The site on this GyrI-like small molecule binding domain-containing protein from Bacteroidales posed a problem of mixed chemistry. A helix and its neighbouring loops placed hydrophobic side chains among polar groups and exposed backbone, so an antibody Fv had to cover the former without leaving the latter unpaired.

The target sequence was: MKPEGEVGRIDIPSGRYATGRFEIGAHEFTDAWNTMCLWFTESGYQPGEGLPYELYHNNHMEHPEKKFILDICIPVKEL

The starting Fv was: VH: QVQLKQSGPGLVQPSQSLSITCTVSGFSVSDSIFHWVRQSPGKGLEWLGVIRRDGRTYYNTPFTSRLSINKDNSKSQVFFKMNSLQSNDTAIYYCARSSRSDGGYIVYWGQGTLVTVSA VL: DILLTQSPVILSVSPGERVSFSCRASQSVLQALHWYQQRTNGSPRLLIKYANQLDSGIPSRFSGSGSGTDFTLSINSVESEDIADYYCQQLYYYPRTFGAGTKLELK

Predicted complex (target, then binder):
């Protein structure tokens, strides 16, 4: 049985970015990026200008389980 | 067991059209994403285009004016048509399947259709 | 278009040796890099998905690593059935692109 991590909703406000919200430990970043990548390859979007990035919403040291709350953001454009 | 069985002509005259039908068993065509890829000695493996679950298509730029991919969900078939073939279009043409459950990568390939464009 | 450069063009090895196949992308494709095996007269066969995930039914002697632009497929101990061409493919950018392949042959 594979535990599924928390996969955030993909929102594309103004059509500029594809985003996924993640709540993860330090050892789960690769899994989160793989999850985002899997979704993105099915999305039909082309990567846009700029680099993908992480947008953090917390200080993980203040989280009860020392988890990071972040968005993985991929710039997009229409095909 | 998933199978993609390809048909279509093996010998094509210059400037004629190529049509290949890919018949799918073991999975629903409506729930799947299909790619077309060709393989030639000069260009290797070359991605031609995709038809998504909702029927929207995207074609590799050199082929946009002469390539058409369609499907018929009720017949479990995917159709490939390319117009104005020339000798450098000689290749093995593959239909291939991916799906959202498989993460978008290509996992099932047809047997290939060898297409020879005569001189 | 994303260029995938595979090296070397040919790997000549003895059975039991460890081999590695290189694939370098002209710009980052994140983890959306997949490896295929193609035997003579066969269709491509998926080996590794998302850089390092072994597909079901693929022997554990195969492994993959890398991310971004630099990727490696490895066979821990080559067997005669592994003689084939090996291709990398990216699924991050449209159009999807393949490398030119590396041929594995026995000495």
């Amino acid at each position: 049985m594979k535990p599924e991590g928390e996969v955030g909703r993909i929102d594309i406000p103004s059509g500029r970015y594809a985003t996924g919200r993640f709540e993860i430990g330090a050892h789960e970043f690769t899994d989160a990026w793989n999850t985002m990548c899997l979704w993105f390859t099915e999305s039909g979007y082309q990567p846009g200008e700029g680099l993908p990035y992480e947008l953090y919403h917390n200080n993980h040291m203040e989280h009860p389980e020392k988890k990071f709350i972040l968005d993985i953001c991929i710039p997009v454009k229409e095909l | 067991q998933v199978q993609l069985k390809q048909s279509g002509p093996g010998l094509v005259q210059p400037s004629q059209s190529l049509s290949i039908t890919c018949t799918v068993s073991g999975f629903s065509v409506s729930d799947s994403i299909f790619h077309w890829v060709r393989q030639s000695p000069g260009k290797g493996l070359e991605w031609l285009g995709v038809i998504r679950r909702d029927g929207r298509t995207y074609y590799n730029t050199p082929f946009t004016s002469r390539l058409s991919i369609n499907k018929d969900n009720s017949k479990s078939q995917v159709f490939f048509k390319m117009n104005s073939l020339q000798s450098n279009d000689t290749a093995i043409y593959y239909c291939a399947r991916s799906s959202r459950s498989d993460g978008g990568y290509i996992v099932y390939w047809g047997q290939g259709t060898l297409v020879t464009v005569s001189a | 278009d994303i260029l995938l450069t595979q090296s070397p063009v040919i790997l000549s090895v003895s059975p039991g040796e460890r081999v590695s196949f290189s694939c370098r992308a002209s710009q980052s494709v994140l983890q959306a890099l997949h490896w295929y095996q193609q035997r003579t007269n066969g269709s491509p066969r998926l080996l590794i998905k998302y850089a390092n995930q072994l597909d079901s039914g693929i022997p554990s002697r195969f492994s993959g690593s890398g991310s971004g632009t630099d990727f490696t497929l490895s066979i821990n101990s080559v067997e005669s059935e592994d003689i084939a061409d090996y291709y990398c493919q990216q699924l991050y950018y449209y159009p999807r692109t393949f490398g030119a392949g590396t041929k594995l042959e026995l000495k």

All structures and binding effects described here were computed rather than measured and, however plausible, remain predictions. Binder residues are marked HC (heavy chain) or LC (light chain), unmarked residues belong to the target, and numbering is sequential along each chain. Each step was made from, and compared with, the working design, the best obtained up to that point.

## Step 1: HC 30 and LC 94

Alanine in place of HC Ser30, with histidine in place of LC Tyr94, was predicted to be a large setback. The serine had no stable contact, whereas the tyrosine had lain against Gly44 and Leu79 and formed a backbone hydrogen bond to Gln46. The variant could not be placed reliably on the target, leaving the cause uncertain.

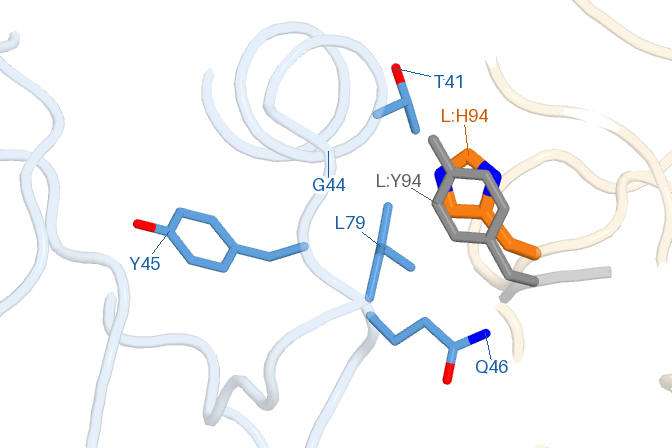
Histidine (orange) in place of LC Tyr94 (gray), with target residues including Gly44, Gln46 and Leu79 in blue. Each close-up shows one of several predicted models, with close polar atoms joined by dashes; the text follows the consensus of the predictions, so the two can differ.

## Step 2: HC 101 and LC 92

The variant with aspartate in place of HC Ser101 and phenylalanine in place of LC Tyr92 was dropped for weaker predicted binding. Lacking the hydroxyl, the ring still met Phe40 and Pro47 but lost Ile74. The aspartate brought a like charge just within reach of Glu42, so either substitution could have been responsible.

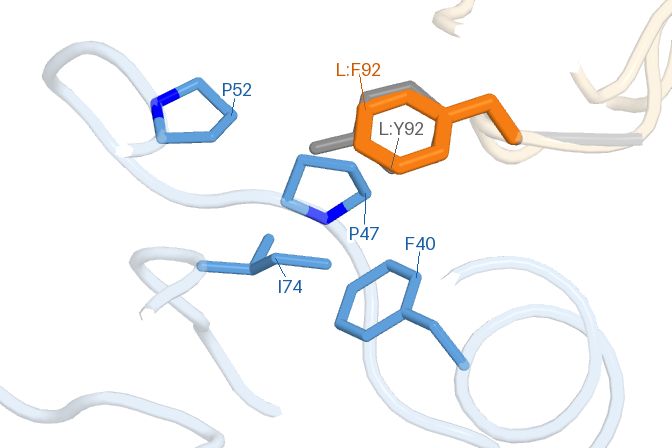
Phenylalanine in place of LC Tyr92, with Phe40, Pro47 and Ile74.

## Step 3: HC 52 and LC 94

With tyrosine in place of HC Arg52 and histidine in place of LC Tyr94, binding was modelled as tighter, and this variant became the working design. Both positions kept their contacts, and the histidine added a hydrogen bond to Gln46. Elsewhere, HC Arg56 bonded to the Ser43 backbone and LC Leu30 reached Cys37, although HC Gly104 lost its backbone bond to Glu42. Better polar pairing around the helix end may have explained the gain.

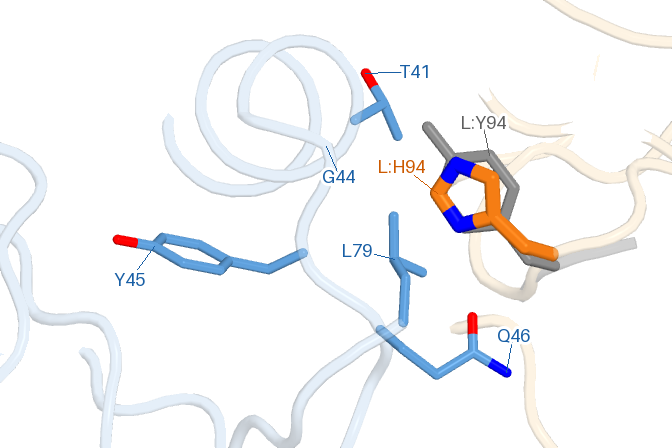
Histidine in place of LC Tyr94, with Gly44, Gln46 and Leu79.

## Step 4: HC 58 and LC 31

Asparagine in place of HC Tyr58, with methionine in place of LC Gln31, gave a predicted regression. The methionine traded a hydrogen bond to Asn34 for packing against Thr30 and Asn34. The asparagine lost the tyrosine's contact with Leu79, and LC His94 shifted from Gly44 and Leu79 towards Gln46, suggesting a cost for uncovering the hydrophobic leucine.

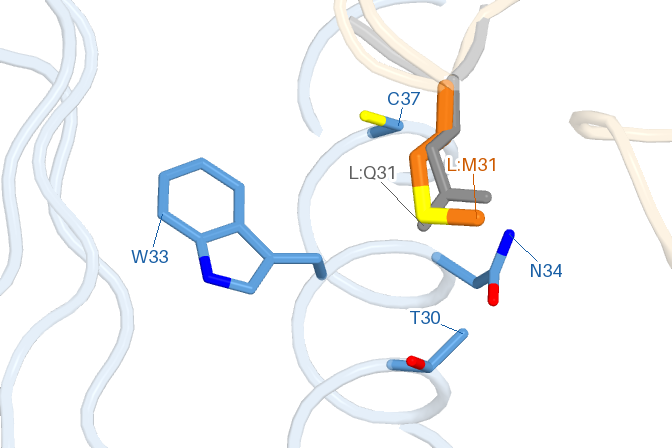
Methionine in place of LC Gln31, with Thr30, Trp33 and Asn34.

## Step 5: HC 53 and HC 56

With methionine in place of HC Arg53 and histidine in place of HC Arg56, the Fv was expected to bind far less tightly. The arginines had supplied, respectively, a salt bridge to Glu42 and a hydrogen bond to the Ser43 backbone. No dependable complex emerged, plausibly because methionine lacks the charge and histidine the reach.

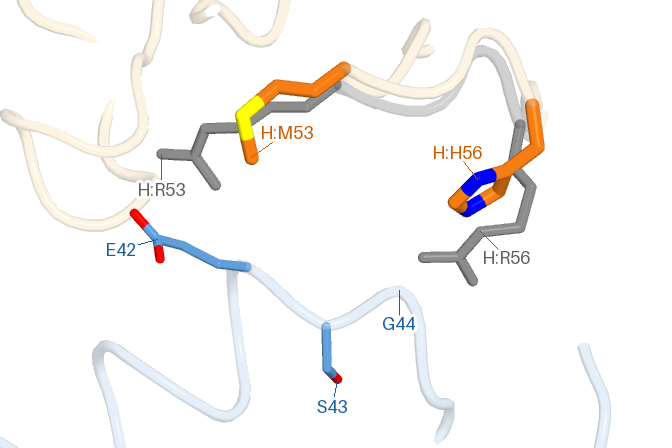
Methionine and histidine in place of HC Arg53 and HC Arg56, overlaid on the earlier pose with Glu42 and Ser43.

## Step 6: HC 52 and LC 53

Arginine in place of HC Tyr52, with glutamate in place of LC Gln53, was a severe predicted setback. The tyrosine had rested on Gly44, while the glutamine had only grazed Asn34. As in step 1, a variant pairing HC Arg52 with LC His94 gave no trustworthy structure, hinting at a poor combination, though the new negative charge may also have mattered.

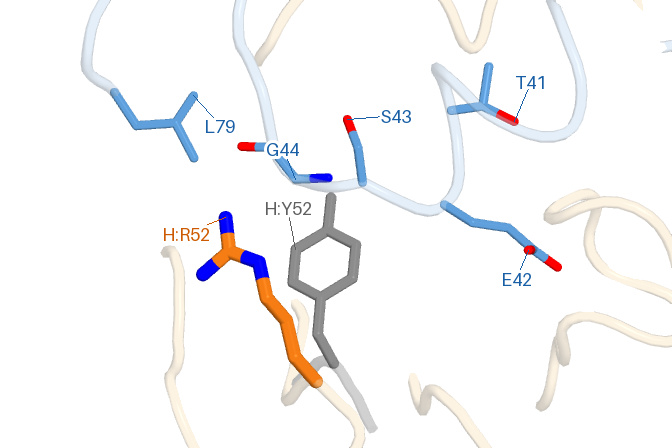
Arginine in place of HC Tyr52, overlaid on the earlier pose with Glu42, Ser43 and Gly44.

## Step 7: HC 103 and LC 31

The variant with lysine in place of HC Gly103 and methionine in place of LC Gln31 was predicted to bind better and became the working design. The methionine gave up the hydrogen bond to Asn34 but lay across Thr30, Trp33 and Asn34, while HC Arg100 gained packing against Glu42, and LC Tyr50 against Thr41. The lysine found no lasting partner, so nonpolar coverage of the helix seemed the likelier explanation, although neither substitution was tested alone.

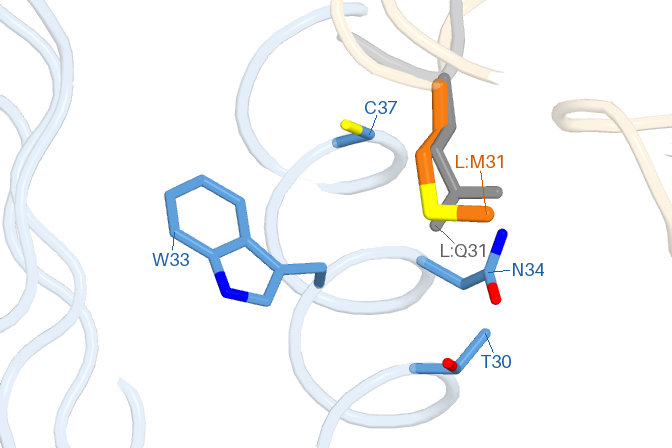
Methionine in place of LC Gln31, with Thr30, Trp33, Asn34 and Cys37.

## Step 8: HC 99 and LC 92

Taken together, alanine in place of HC Ser99 and arginine in place of LC Tyr92 were modelled as greatly weakening binding. The alanine, like the serine, only brushed Glu42. The arginine kept Pro47 but lost Phe40 and Ile74, a hydrophobic patch probably ill suited to a charged group.

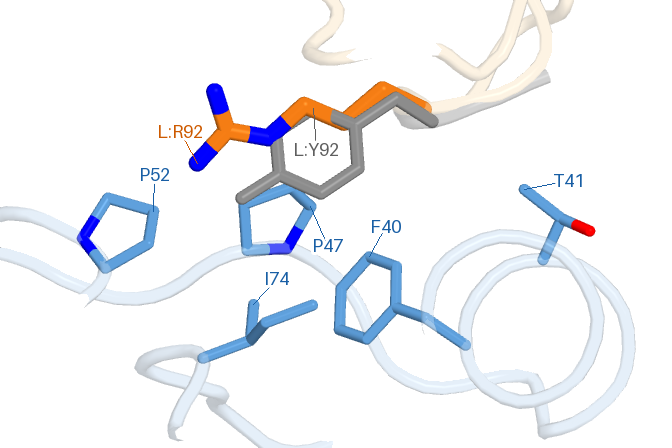
Arginine in place of LC Tyr92, with Phe40, Pro47 and Ile74.

## Step 9: HC 52 and LC 94

Arginine in place of HC Tyr52, with tyrosine in place of LC His94, left predicted binding about unchanged and was not carried forward. The arginine lost packing against Glu42 but took over the Ser43 backbone bond from HC Arg56. The tyrosine exchanged the extra bond to Gln46 for contact with Tyr45. These trades apparently balanced, consistent with HC Arg52 being tolerated alongside LC Tyr94.

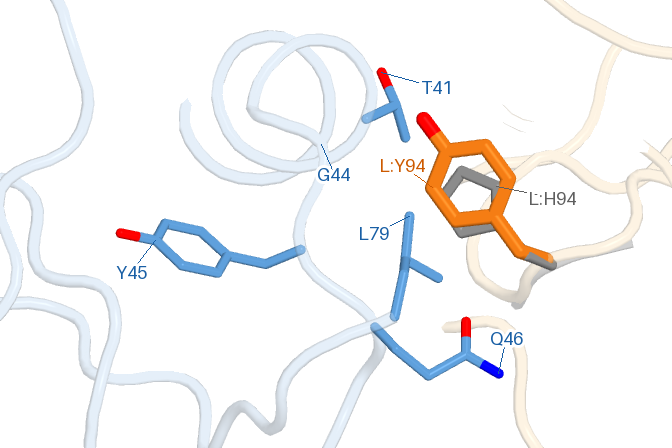
Tyrosine in place of LC His94, with Gly44, Tyr45, Gln46 and Leu79.

## Step 10: LC 53 and LC 91

With asparagine in place of LC Gln53 and aspartate in place of LC Leu91, much weaker binding was expected. The asparagine hydrogen-bonded to Asn34, but LC Tyr50 lost its backbone bond there, and heavy-chain packing against Leu79 and Glu42 diminished. The aspartate still met Thr41, where burying a carboxylate instead of a leucine probably carried a desolvation cost.

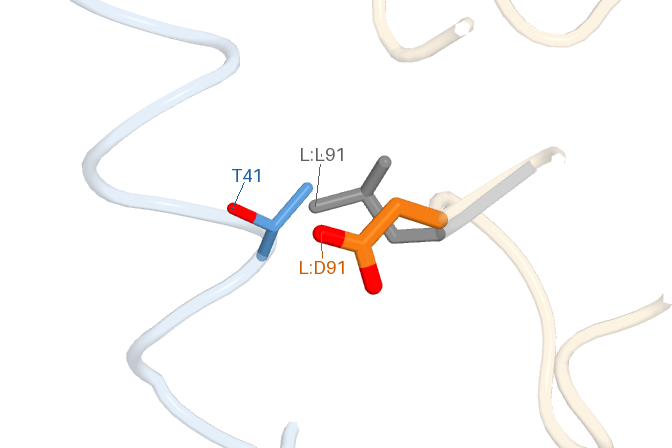
Aspartate in place of LC Leu91, with Thr41.

## Step 11: HC 52 and LC 92

Lysine in place of HC Tyr52, with valine in place of LC Tyr92, was computed to be a major setback. The heavy-chain ring had covered Glu42 and Gly44, and the light-chain ring Phe40, Pro47 and Ile74. Lost aromatic surface was a plausible cause, but no reliable complex was available to show it.

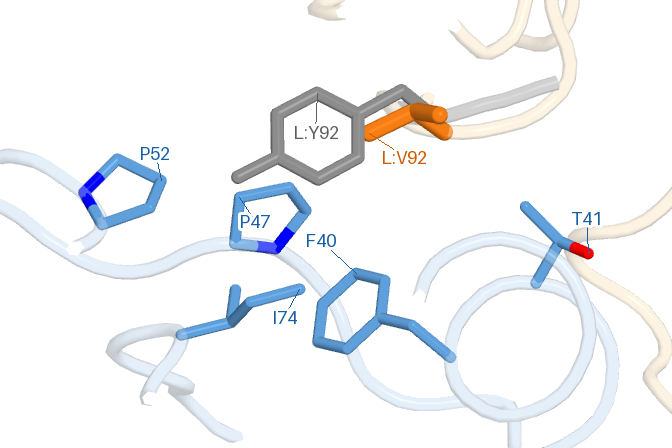
Valine in place of LC Tyr92, overlaid on the earlier pose with Phe40, Pro47 and Ile74.

## Step 12: HC 58 and LC 96

The variant with leucine in place of HC Tyr58 and lysine in place of LC Arg96 was discarded for far poorer predicted binding. The tyrosine's packing against Leu79 and the arginine's hydrogen bond to the Thr41 backbone disappeared, and both replacements merely skimmed Gln46. LC His94 also lost Gly44 and its backbone bond to Gln46, suggesting that similar hydrophobicity and charge could not compensate for altered shape.

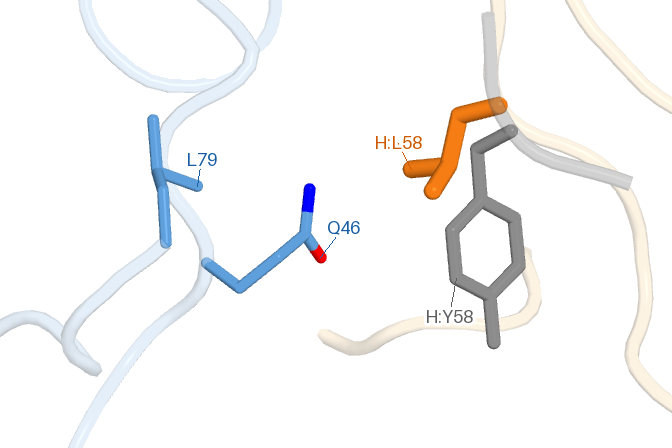
Leucine in place of HC Tyr58, with Gln46 and Leu79.

## Step 13: LC 32 and LC 93

With leucine in place of both LC Ala32 and LC Tyr93, the Fv was modelled as binding far less tightly than the working design. LC Leu93 retained Pro47, and LC Leu32 pressed against Cys37, Phe40 and Thr41. However, LC Leu30, LC Met31 and LC Tyr50 all lost some contact with the helix, as though the bulk replacing alanine had wedged them away.

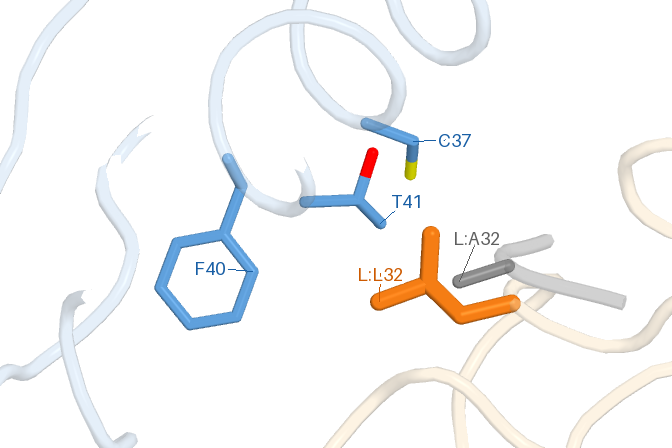
Leucine in place of LC Ala32, with Cys37, Phe40 and Thr41.

## Step 14: HC 52 and HC 101

Glutamine in place of HC Tyr52, with threonine in place of HC Ser101, produced a regression in computed binding. The threonine, like the serine, had no stable contact. The glutamine scarcely reached Glu42 and Gly44, and HC Arg100 and LC His94 respectively lost their packing there, so the ring may have supported its neighbours.

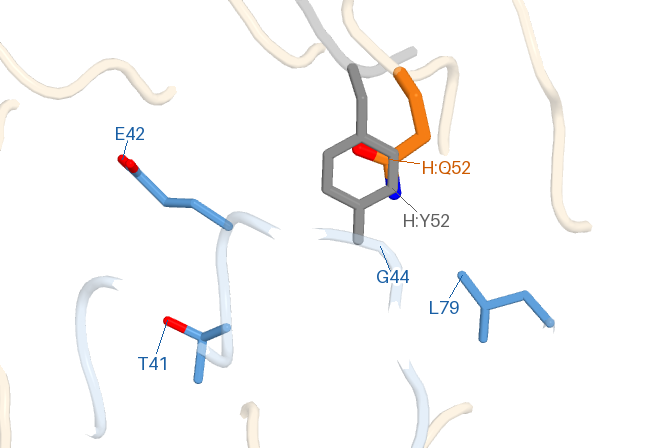
Glutamine in place of HC Tyr52, with Glu42 and Gly44.

## Step 15: HC 99 and HC 104

With aspartate in place of HC Ser99 and tryptophan in place of HC Gly104, the Fv was expected to bind less tightly. The serine's faint contact with Glu42 vanished, and neither new residue engaged the target consistently. The effect was presumably indirect, since HC Tyr58 lost Leu79 and LC His94 its hydrogen bonding to Gln46.

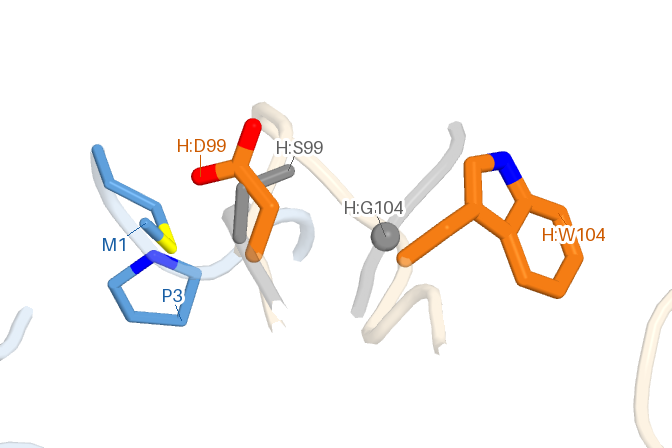
Aspartate and tryptophan in place of HC Ser99 and HC Gly104, with Met1 and Pro3.

## Step 16: LC 31 and LC 52

Phenylalanine in place of LC Met31, with histidine in place of LC Asn52, was predicted to make little difference and was not retained. The ring kept the methionine's contacts and added Cys37, while the histidine hydrogen-bonded to Asn34. These gains were perhaps offset by LC Tyr50 losing its backbone bond to Asn34 and its packing against Thr41.

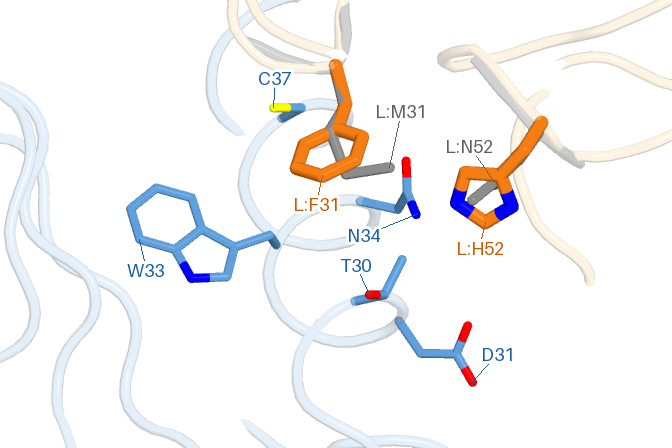
Phenylalanine and histidine in place of LC Met31 and LC Asn52, with Thr30, Trp33, Asn34 and Cys37.

## Step 17: HC 52 and HC 105

The variant with isoleucine in place of both HC Tyr52 and HC Tyr105 was dropped, its predicted binding being far weaker. The former ring had lain over Glu42 and Gly44, the latter against Leu38. Compact, branched side chains may not have spanned these surfaces, though the variant's placement was too uncertain to tell.

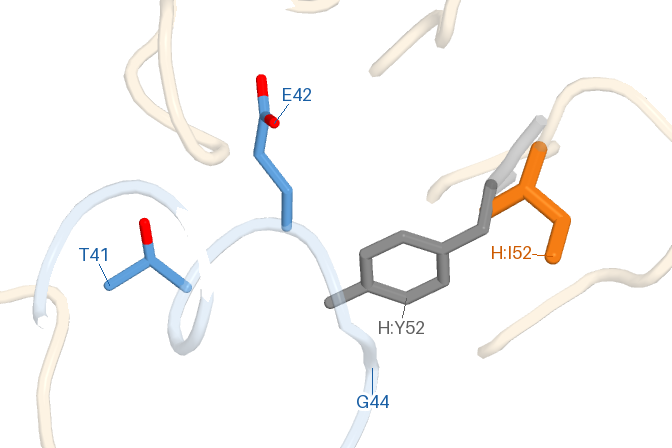
Isoleucine in place of HC Tyr52, overlaid on the earlier pose with Thr41, Glu42 and Gly44.

## Step 18: LC 30 and LC 50

With isoleucine in place of LC Leu30 and methionine in place of LC Tyr50, the variant was modelled as binding about as tightly as the working design, which was kept. The isoleucine held Cys37 and Pro52 but lost Ile74, and LC Met31 lost Thr30. LC Met50 preserved packing against Cys37, Leu38 and Thr41 without the hydrogen bonds to Asn34 and Thr41, suggesting that coverage mattered more here.

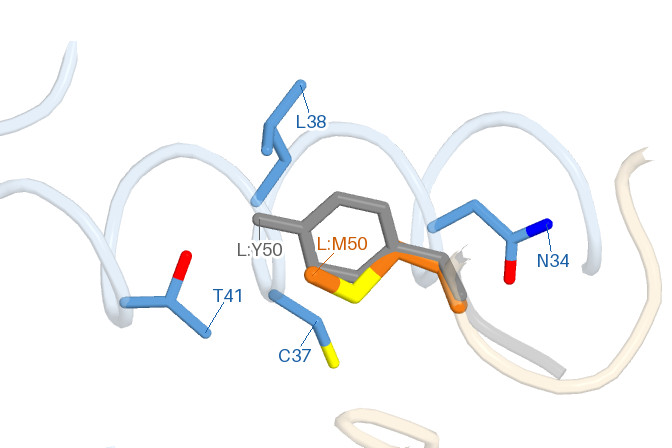
Methionine in place of LC Tyr50, with Asn34, Cys37, Leu38 and Thr41.

## The resulting design and the target's preferences

The best design overall came from step 7 and carried HC Tyr52, HC Lys103, LC Met31 and LC His94. It was predicted to bind far better than the starting Fv, with moderate confidence in the modelled interface.

Its sequence was: VH: QVQLKQSGPGLVQPSQSLSITCTVSGFSVSDSIFHWVRQSPGKGLEWLGVIYRDGRTYYNTPFTSRLSINKDNSKSQVFFKMNSLQSNDTAIYYCARSSRSDKGYIVYWGQGTLVTVSA VL: DILLTQSPVILSVSPGERVSFSCRASQSVLMALHWYQQRTNGSPRLLIKYANQLDSGIPSRFSGSGSGTDFTLSINSVESEDIADYYCQQLYYHPRTFGAGTKLELK

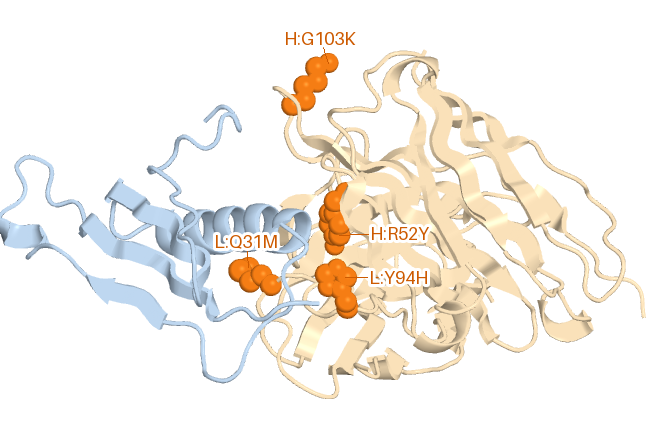
The final complex, with the target pale blue, the binder pale orange and side chains differing from the start as orange spheres.

Because substitutions came in pairs, preferences at single positions remained inferences. The predictions favored tyrosine at LC 92 over Phe40, Pro47 and Ile74, and at HC 58 against Leu79. Along the helix they favored nonpolar coverage, from methionine or phenylalanine at LC 31, leucine or isoleucine at LC 30, tyrosine or methionine at LC 50, leucine at LC 91 and tyrosine at HC 105. Around the helix end they favored arginines at HC 53, HC 56 and LC 96, pairing with Glu42 and exposed backbone, together with HC Tyr52 and LC His94, although HC Arg52 with LC Tyr94 served comparably.

They disfavored charge at LC 91 or LC 92, added bulk at LC 32, smaller side chains at HC 52 or HC 58, and HC Arg52 combined with LC His94. New contacts generally brought no predicted benefit when neighbouring residues lost their hold on the helix.